# Reading a minibinder's interface with a COQ10 START domain

The target is a coenzyme Q-binding protein COQ10 START domain-containing protein from Rhodopila globiformis, and the binder is a 79-residue minibinder.

Target sequence: MAQSAESFTGRDDMATYHAQVDLPYPPQQIFALVADIESYPQFLHHLASARIRRRKDNTLWVEQVVRLGFLRLKFSTRALLEPPTRLRVVCHDSLFGMFDQAWHFTPIASGGTRLGCHATYEVRSGLLRLGLGAALPEMLATTVKGFETRAGQLYGPAR

Starting binder: SAEEFIEMLKELEELVENDNVDPEDALVLLVIVIRKVLAAGLSPEDLKIVRKRIVKAKKVIRRKEKEEEEEEDEDEDDN

Folding the sequences together gives this model.
Amino acid sequence: MAQSAESFTGRDDMATYHAQVDLPYPPQQIFALVADIESYPQFLHHLASARIRRRKDNTLWVEQVVRLGFLRLKFSTRALLEPPTRLRVVCHDSLFGMFDQAWHFTPIASGGTRLGCHATYEVRSGLLRLGLGAALPEMLATTVKGFETRAGQLYGPAR
Amino acid sequence: SAEEFIEMLKELEELVENDNVDPEDALVLLVIVIRKVLAAGLSPEDLKIVRKRIVKAKKVIRRKEKEEEEEEDEDEDDN
């Protein structure tokens, strides 16, 4: 059954997230949208800022601020670009025991793209579960929806 | 448990030291932890250990808060 699917699996110290959506735009366009990280705050309401601080080869060093209720979390990631098929995000901050998120851009027969998101991360117990652990699944889900909406704005028939 | 609270407080210190959280937000998180500690009914021995970690976390937050105030004063001093 091919349809938009979201799932989140959580344990004491490990969580996974999977989602996919089919978009009627070519993989290079969807890749460009997802790789335009500094534009994220314009359409992803949980992101207060996103800045590329360094760029070398296909690696971007990114600093982000995420809104989680009253809390503003600042953290750094490294985005590894494999255009136009894959974009991987890893976290170098101590907020997570691990954080590994992959975006996949798969051509589909219509000429569109299957946008897939797979994330695995270890949320440290205690304080982060009180603030970050409860909000992070929602943030990941709204990010996928945000890309779908933005793709329509950028590439759709609307003016 | 006392061990869980100590871990929370260590995580809070790391968030502040690494500038992942502003001192203002860190103080709110510290109050939340203190309220949970008070509600937990810890033994006097466990409470003493957790209190030491609370004091350490508060010192880290206050140091960062003071550092930000000193930097703002220097930035505003356009002589």
């Amino acid at each position: 059954m091919a349809q938009s699917a979201e799932s989140f699996t959580g344990r004491d110290d490990m969580a996974t997230y999977h989602a996919q959506v089919d978009l009627p735009y070519p993989p290079q366009q969807i890749f460009a949208l997802v790789a335009d990280i500094e534009s994220y705050p314009q359409f992803l309401h949980h992101l207060a800022s996103a800045r590329i601080r360094r760029r070398k080869d296909n690696t971007l060093w990114v600093e982000q601020v995420v809104r989680l209720g009253f809390l503003r979390l600042k953290f750094s990631t490294r985005a590894l670009l494999e255009p136009p098929t894959r974009l991987r995000v890893v976290c170098h901050d101590s907020l997570f025991g691990m954080f590994d998120q992959a975006w996949h851009f798969t051509p589909i027969a219509s000429g569109g793209t299957r946008l897939g998101c797979h994330a695995t991360y270890e949320v440290r117990s205690g304080l982060l579960r009180l603030g970050l652990g409860a909000a992070l699944p929602e943030m990941l889900a709204t990010t996928v929806k945000g890309f779908e909406t933005r793709a329509g704005q950028l590439y759709g028939p609307a003016r | 448990s006392a061990e869980e609270f100590i871990e929370m407080l260590k995580e809070l210190e790391e968030l502040v030291e690494n500038d992942n959280v502003d001192p203002e937000d860190a103080l709110v998180l510290l109050v939340i932890v203190i309220r949970k500690v008070l509600a937990a009914g810890l033994s006097p021995e466990d409470l003493k250990i957790v209190r030491k970690r609370i004091v350490k976390a508060k010192k880290v937050i206050r140091r960062k808060e003071k550092e930000e105030e000193e930097e703002e004063d220097e930035d505003e001093d356009d002589n």

The target's site spans F70 to K74, mostly strand, the loop residues D93 to L95, and S125 with the helix that follows it. In the discussion, residues numbered 70 or higher are the target's, and lower numbers are the binder's.

All structures and binding outcomes here are computed by a prediction model, not measured. Each mutant is built on and compared with the reference, meaning the best design so far.

## The binder's loop and its flanking helices

In the binder's first loop, D19 grazes K74, while N20 hydrogen-bonds to its backbone. What happens with D19L and N20Y?

Prediction: The pair is expected to hurt, and the starting design remains the reference. The model cannot place this mutant reliably, so contacts offer no explanation.

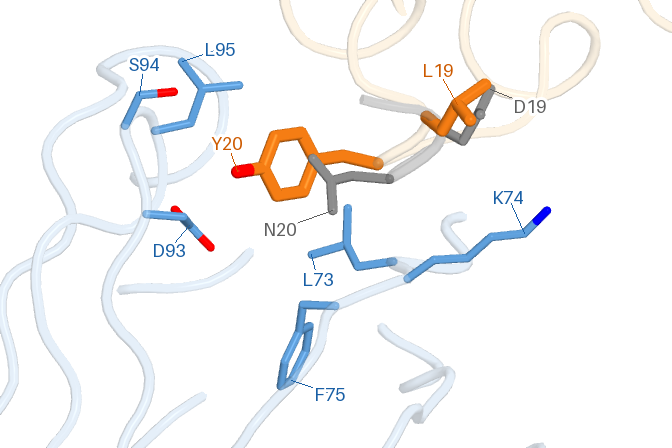
N20Y and D19L near target K74, D93 and L95, with old side chains gray, new ones orange and target residues blue. In every panel, a dashed line is a polar contact in that particular model; a bond that most other predictions lack is treated as absent in the text.

E11 in helix 1 hydrogen-bonds to the L127 backbone. D25 in helix 2 rests on L71 and holds R72 by a salt bridge and a backbone hydrogen bond. How do E11R and D25N fare?

Prediction: A large loss, with no trustworthy pose. Both substitutions remove a carboxylate from a polar contact, and either could be responsible.

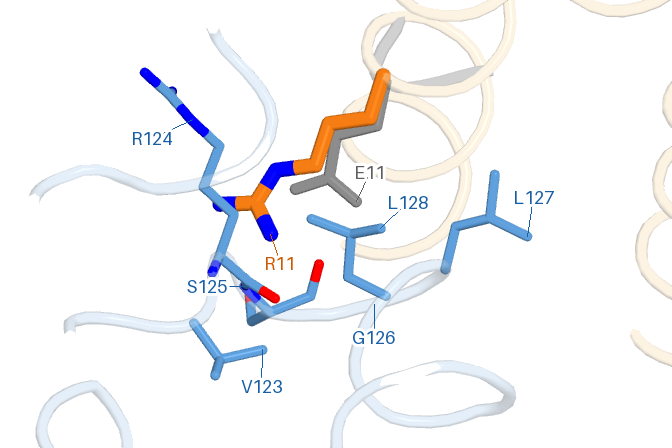
E11R, laid onto the earlier pose, beside target S125, G126 and L127.

N20 meets the K74 backbone, and V28 in helix 2 leans on F70. What do N20H and V28S do?

Prediction: This mutant is more likely to bind, by the model, and becomes the reference. H20 keeps the backbone bonds and adds packing against D93 and L95, while S28 still touches F70 and L15 loses L95. The ring's reach toward another target loop may explain the gain, though neither substitution is tested alone.

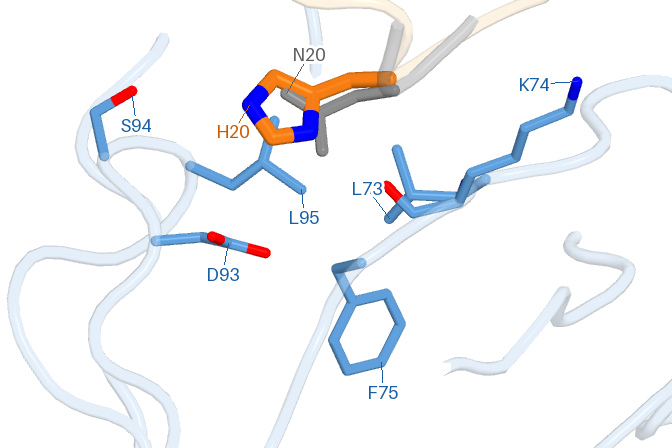
N20H among target K74, D93 and L95.

## Helix 1 and the target's helix

In this reference, E7 has no steady partner and M8 lies against L130. What follows from E7Q and M8Y?

Prediction: The pair is predicted to strengthen binding and is carried forward. Y8 covers G126, L127 and L130, Q7 stays free, and H20 gains a hydrogen bond to D93. A broad aromatic face plausibly suits this nonpolar surface, where glycine lets a ring come close.

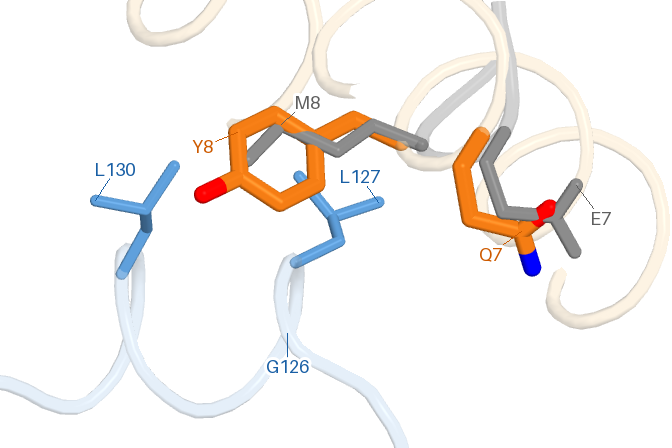
M8Y and E7Q with target G126, L127 and L130.

E11 now packs on S125 and L127, hydrogen-bonding to S125 and the backbone of G126 and L127. D25 still holds L71 and R72. What about E11Q with D25R?

Prediction: The mutant is far inferior by the score. Q11 keeps the same contacts, but R25 trades the R72 bonds for one to the F70 backbone, and E24 loses its salt bridge to R72. Placing arginine beside arginine probably costs something, as may neutralizing position 11.

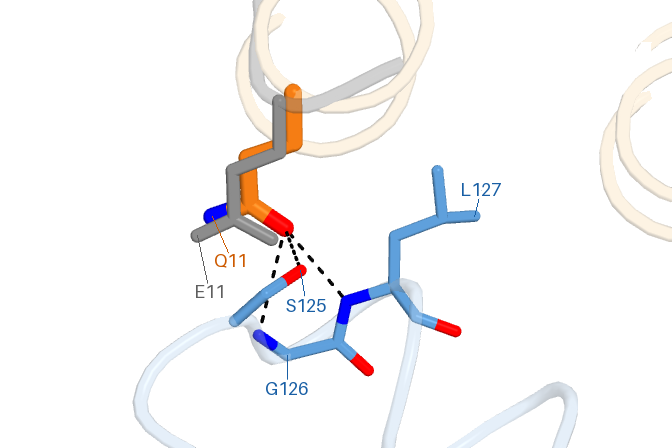
E11Q beside target S125, G126 and L127.

L12 in helix 1 contacts L127, whereas K56 in helix 3 has no lasting target contact. How do L12A and K56E compare?

Prediction: They are expected to help, and this mutant is the new reference. A12 only brushes L127, E56 stays unengaged, and D19 gains a salt bridge to K74. Less bulk might let the helix settle, or added negative charge might suit the basic strand, but the contacts do not decide it.

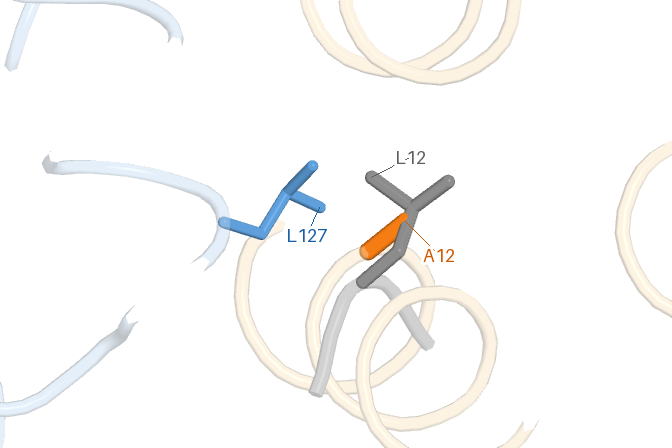
L12A near target L127, with the old binder laid onto the new pose.

## Helix 2 and the loop before it

D19 pairs with K74, and I32 in helix 2 sits against F70. What comes of D19G and I32F?

Prediction: A loss, so the reference stands. G19 gives up the salt bridge, and F32 leaves F70 for L127, L130 and G131. L15 gains L128, but K36 loses L130. The ring may disturb the existing packing, or glycine may loosen the loop.

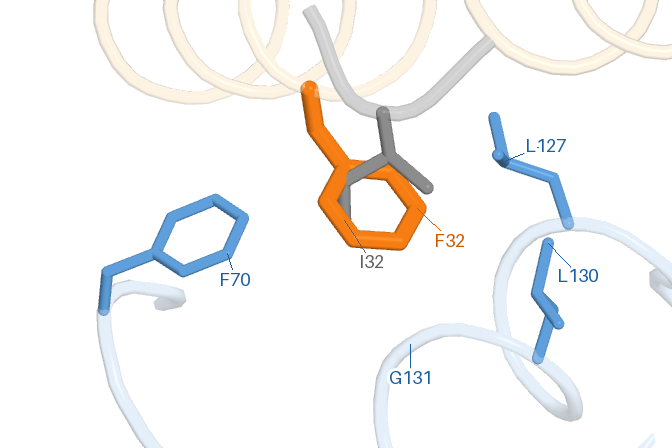
I32F among target F70, L127, L130 and G131.

L15 in helix 1 skims L95, S125 and L128, and E24 in helix 2 forms a salt bridge with R72. What is the effect of L15V and E24R?

Prediction: The mutant is less likely to bind, by the model. V15 packs against L128, but R24 puts a positive charge near R72, and D22 loses its bridge to K74. Repulsion is a likely contributor.

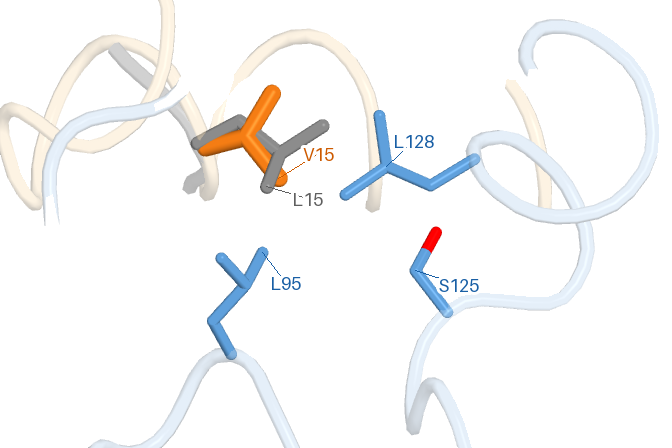
L15V with target L95, S125 and L128.

S1, at the binder's N-terminus, has no steady contact, while D22 in the loop bridges to both R72 and K74. Where do S1G and D22E lead?

Prediction: Essentially no change, and the reference is kept. G1 stays free, and E22 lies along K74, keeping that salt bridge but not the one to R72. The longer acid seems an adequate substitute.

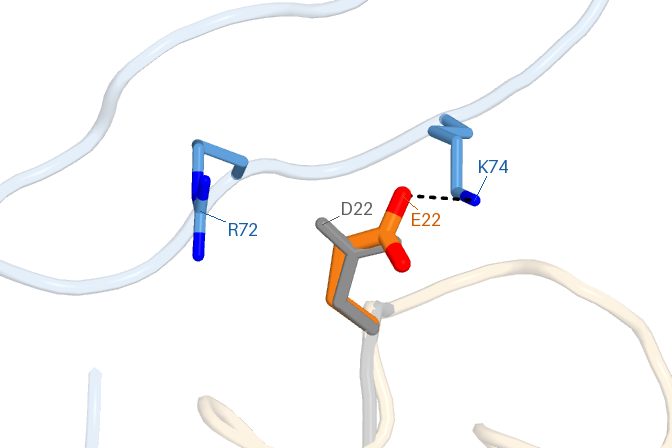
D22E beside target R72 and K74.

Again D22 pairs with R72 and K74, while S28 touches F70. What if D22E comes with S28I?

Prediction: The mutant is about level by the score and is not adopted. E22 packs on both basic residues and bridges to K74, and I28 still meets F70. Although L15 gains L128 and V21 gains L71, extra hydrophobic bulk at position 28 brings no evident benefit.

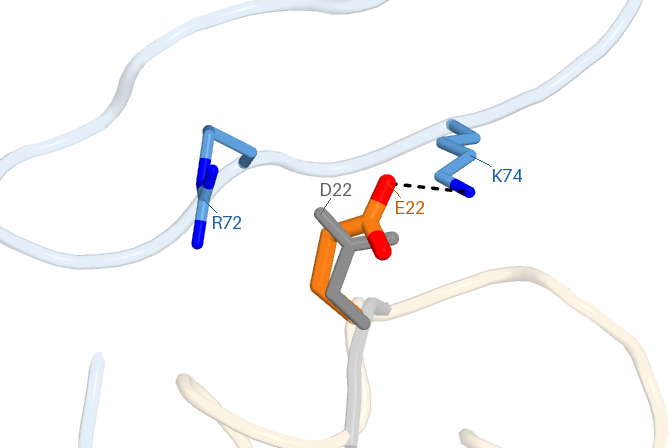
D22E, from the mutant with S28I, near target R72 and K74.

L29 in helix 2 nestles among F70, L71 and L127, and S1 has no partner. How do S1I and L29M perform?

Prediction: They are expected to hurt. I1 makes no steady contact, and M29 keeps F70 and L127 but exchanges L71 for L128. Branched leucine may fit between the target's strand and helix better than flexible methionine.

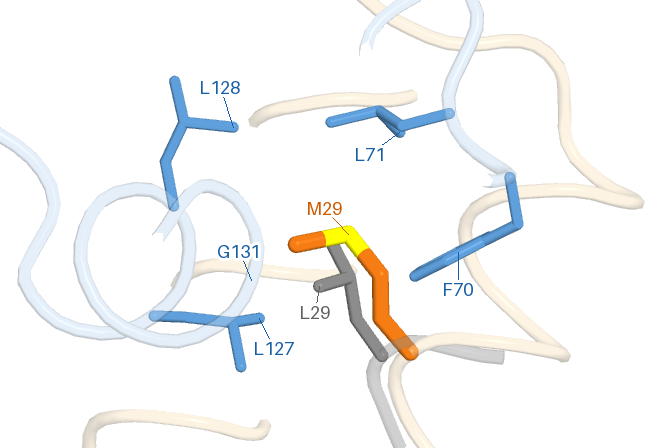
L29M among target F70, L71, L127 and L128.

## Helix 1 and the edges of the interface

Y8 covers G126, L127 and L130, and E11 hydrogen-bonds along S125 to L127. What do Y8W and E11Y bring?

Prediction: A large loss, and the pose shifts. W8 retains only L130, while Y11 moves to G126 and hydrogen-bonds to R129. D19, L29 and K36 lose K74, L127 and L130, respectively. Backbone NH groups at the start of a helix welcome a carboxylate, a role tyrosine probably cannot fill, and tryptophan's bulk may add to the cost.

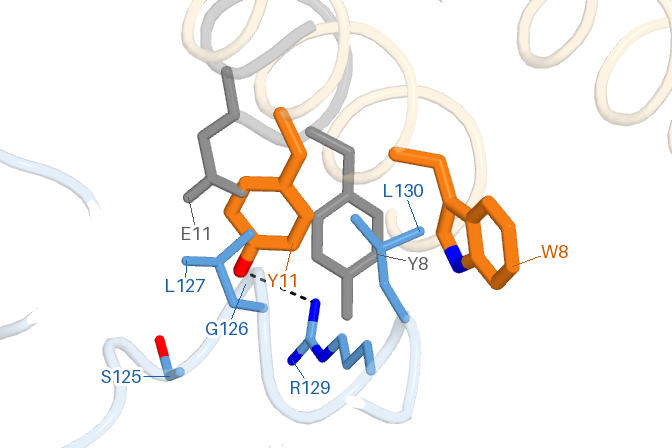
E11Y and Y8W with target S125, G126, L127, R129 and L130.

Neither E4 in helix 1 nor G41 in the loop after helix 2 steadily touches the target. What happens with E4V and G41Y?

Prediction: The mutant is inferior by the score. Neither new side chain finds a partner, but packing rearranges: V21 and L29 gain contacts, while Y8 loses G126 and K36 loses L130. The cause is unclear, though the binder's turn may prefer glycine.

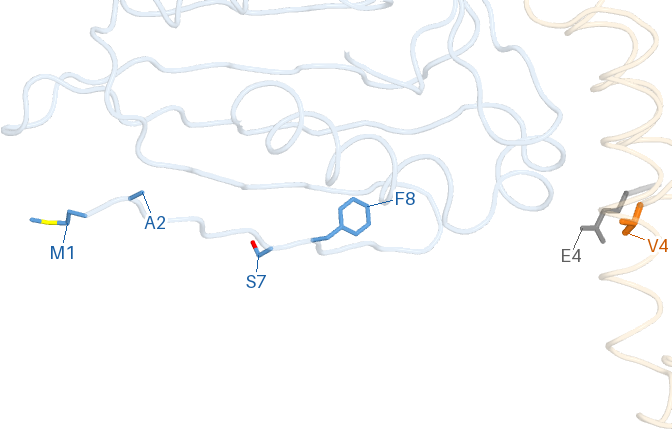
E4V shown with the target's M1, A2, S7 and F8.

D22 and E24 both form salt bridges with R72, and D22 also reaches K74. What results from D22E and E24S?

Prediction: Neither gain nor loss to speak of, so the reference stays. E22 holds K74, and S24 hydrogen-bonds to R72. These salt bridges to R72 appear dispensable, perhaps because D25 still supplies an opposite charge.

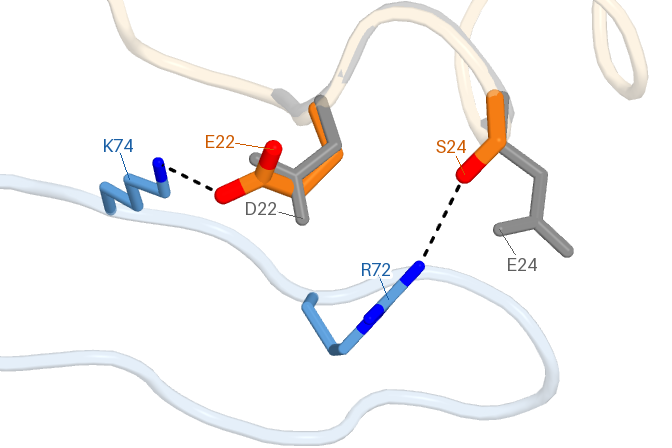
D22E and E24S beside target R72 and K74.

## The nonpolar patch and its polar borders

L29 lies against F70, L71 and L127, with D22 on the nearby basic pair. How does the binder take D22S and L29E?

Prediction: The pair is predicted to weaken binding greatly. The pose moves, S22 and E29 merely graze R72 and L71, respectively, and E11 leaves S125 and pairs with R129. Charge in a hydrophobic patch is probably costly, although the lost salt bridges may matter too.

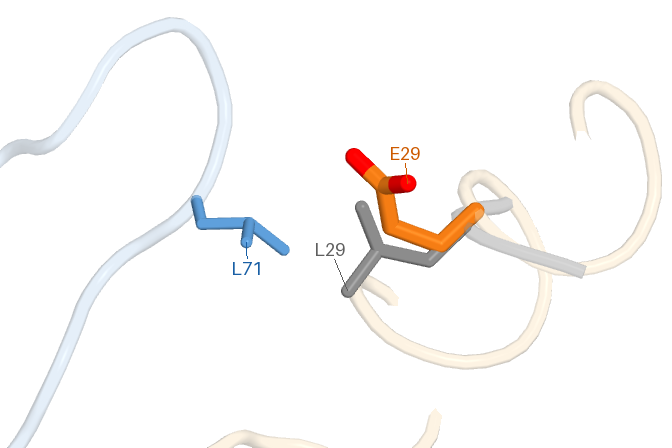
L29E near target L71, with the old binder laid onto the new pose.

E4 has no steady partner, and E11 bonds to the start of the target's helix. What about E4R and E11R?

Prediction: This mutant is much less likely to bind, by the model. R4 stays free, and R11 only packs on G126, without the hydrogen bonds. Y8 loses L130 and D19 loses K74. A cation likely suits the helix's partially positive end poorly.

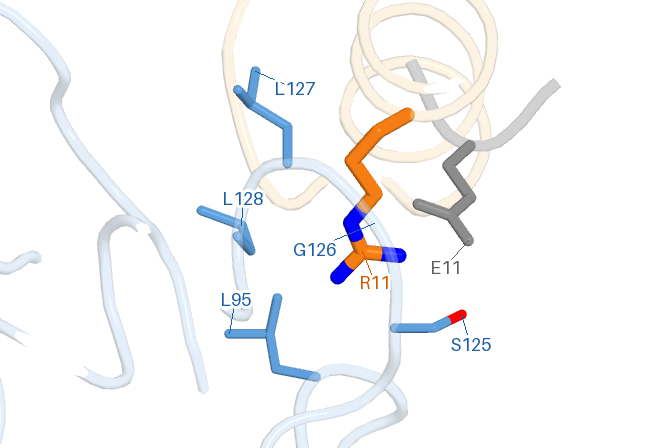
E11R with target S125, G126, L127 and L128.

D19 forms a salt bridge with K74, and S1 is unengaged. What do S1P and D19S change?

Prediction: The outcome is about the same, and the reference remains. P1 finds no partner, and S19 hardly reaches K74. This bridge seems optional, suggesting that its removal alone does not explain the loss with D19G and I32F.

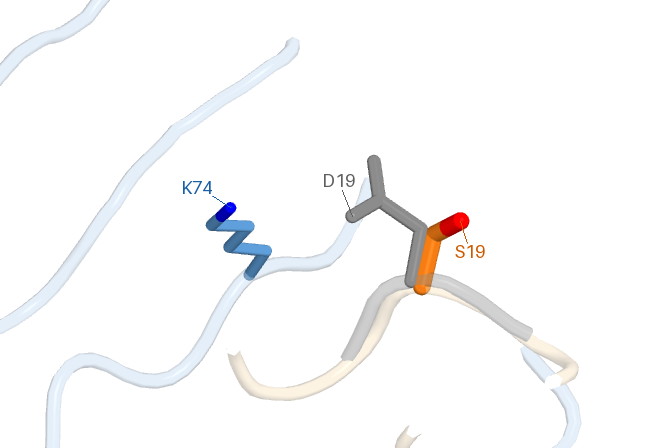
D19S near target K74.

I32 rests on F70, while E4 makes no lasting contact. How do E4L and I32L turn out?

Prediction: They are expected to hurt. L4 stays free, and L32 keeps F70 and adds G131. L29 trades L71 for L128 and G131, and K36 loses L130, as it does with F32. Isoleucine's shape may preserve the neighboring packing, though E4L could contribute.

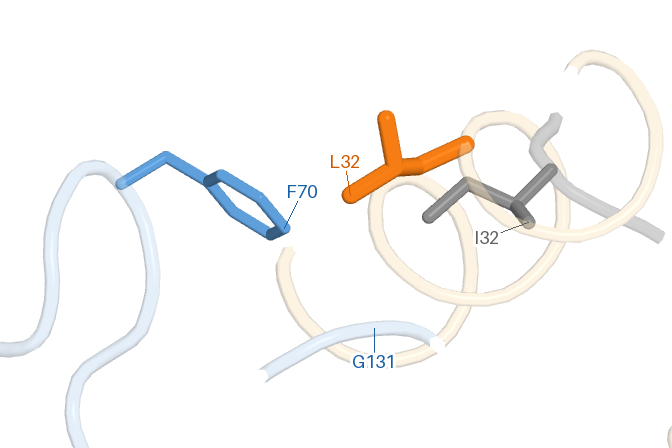
I32L with target F70 and G131.

A12 brushes L127, and D25 packs on L71 while bonding to R72's side chain and backbone. What follows from A12F and D25Q?

Prediction: A large loss. F12 gains no real packing. Q25 keeps the backbone bond but cannot form the salt bridge, D19 and D22 lose K74, and S28 loses F70. The missing charge fits the other results at position 25, but bulk at position 12 may share the blame.

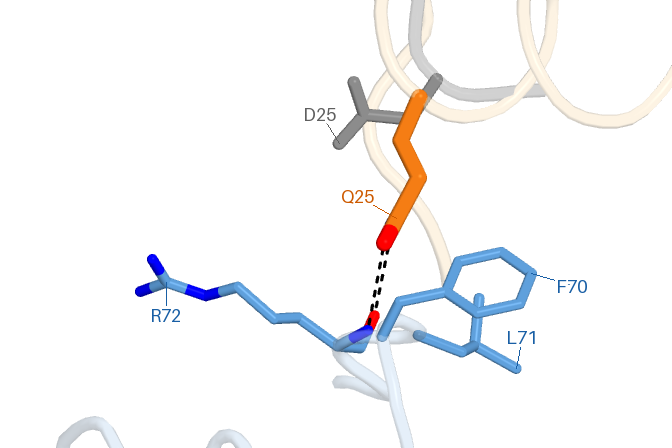
D25Q near target F70, L71 and R72, with the old binder laid onto the new pose.

## The whole interface

The best design carries E7Q, M8Y, L12A, N20H, V28S and K56E. It is far superior to the start by the score, with a confidently modelled interface.

Final binder: SAEEFIQYLKEAEELVENDHVDPEDALSLLVIVIRKVLAAGLSPEDLKIVRKRIVEAKKVIRRKEKEEEEEEDEDEDDN

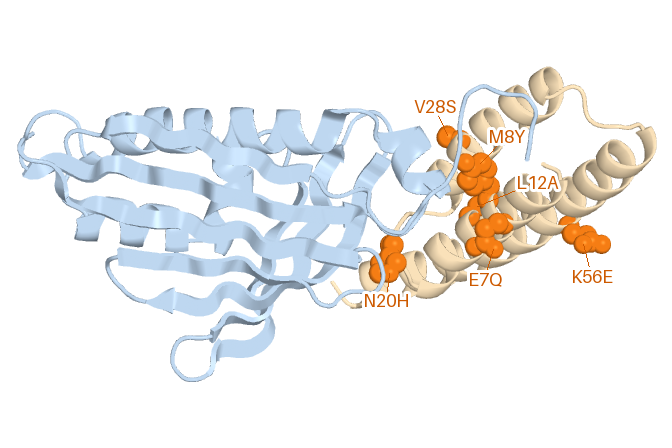
The final complex, with the target pale blue, the binder pale orange and side chains that differ from the start as orange spheres.

Because substitutions come in pairs, each position's preference is an inference. The predictions favor glutamate at binder position 11, against target S125 to L127, and aspartate at 25, against R72. Every mutant that replaces either shows a large predicted loss.

Between them, the predictions favor nonpolar packing: tyrosine at 8 over G126, L127 and L130, leucine at 29 among F70, L71 and L127, and isoleucine at 32 on F70. Histidine at 20 links the K74 backbone to D93, S94 and L95. Alanine suffices at 12, serine or isoleucine serves at 28, either acid works at 22, and serine is tolerated at 19 or 24.

The changes to avoid, by the model, are positive charge at 11, 24 or 25, charge at 29, aromatic bulk at 11, 12 or 32, and reshaping the side chains at 29 and 32.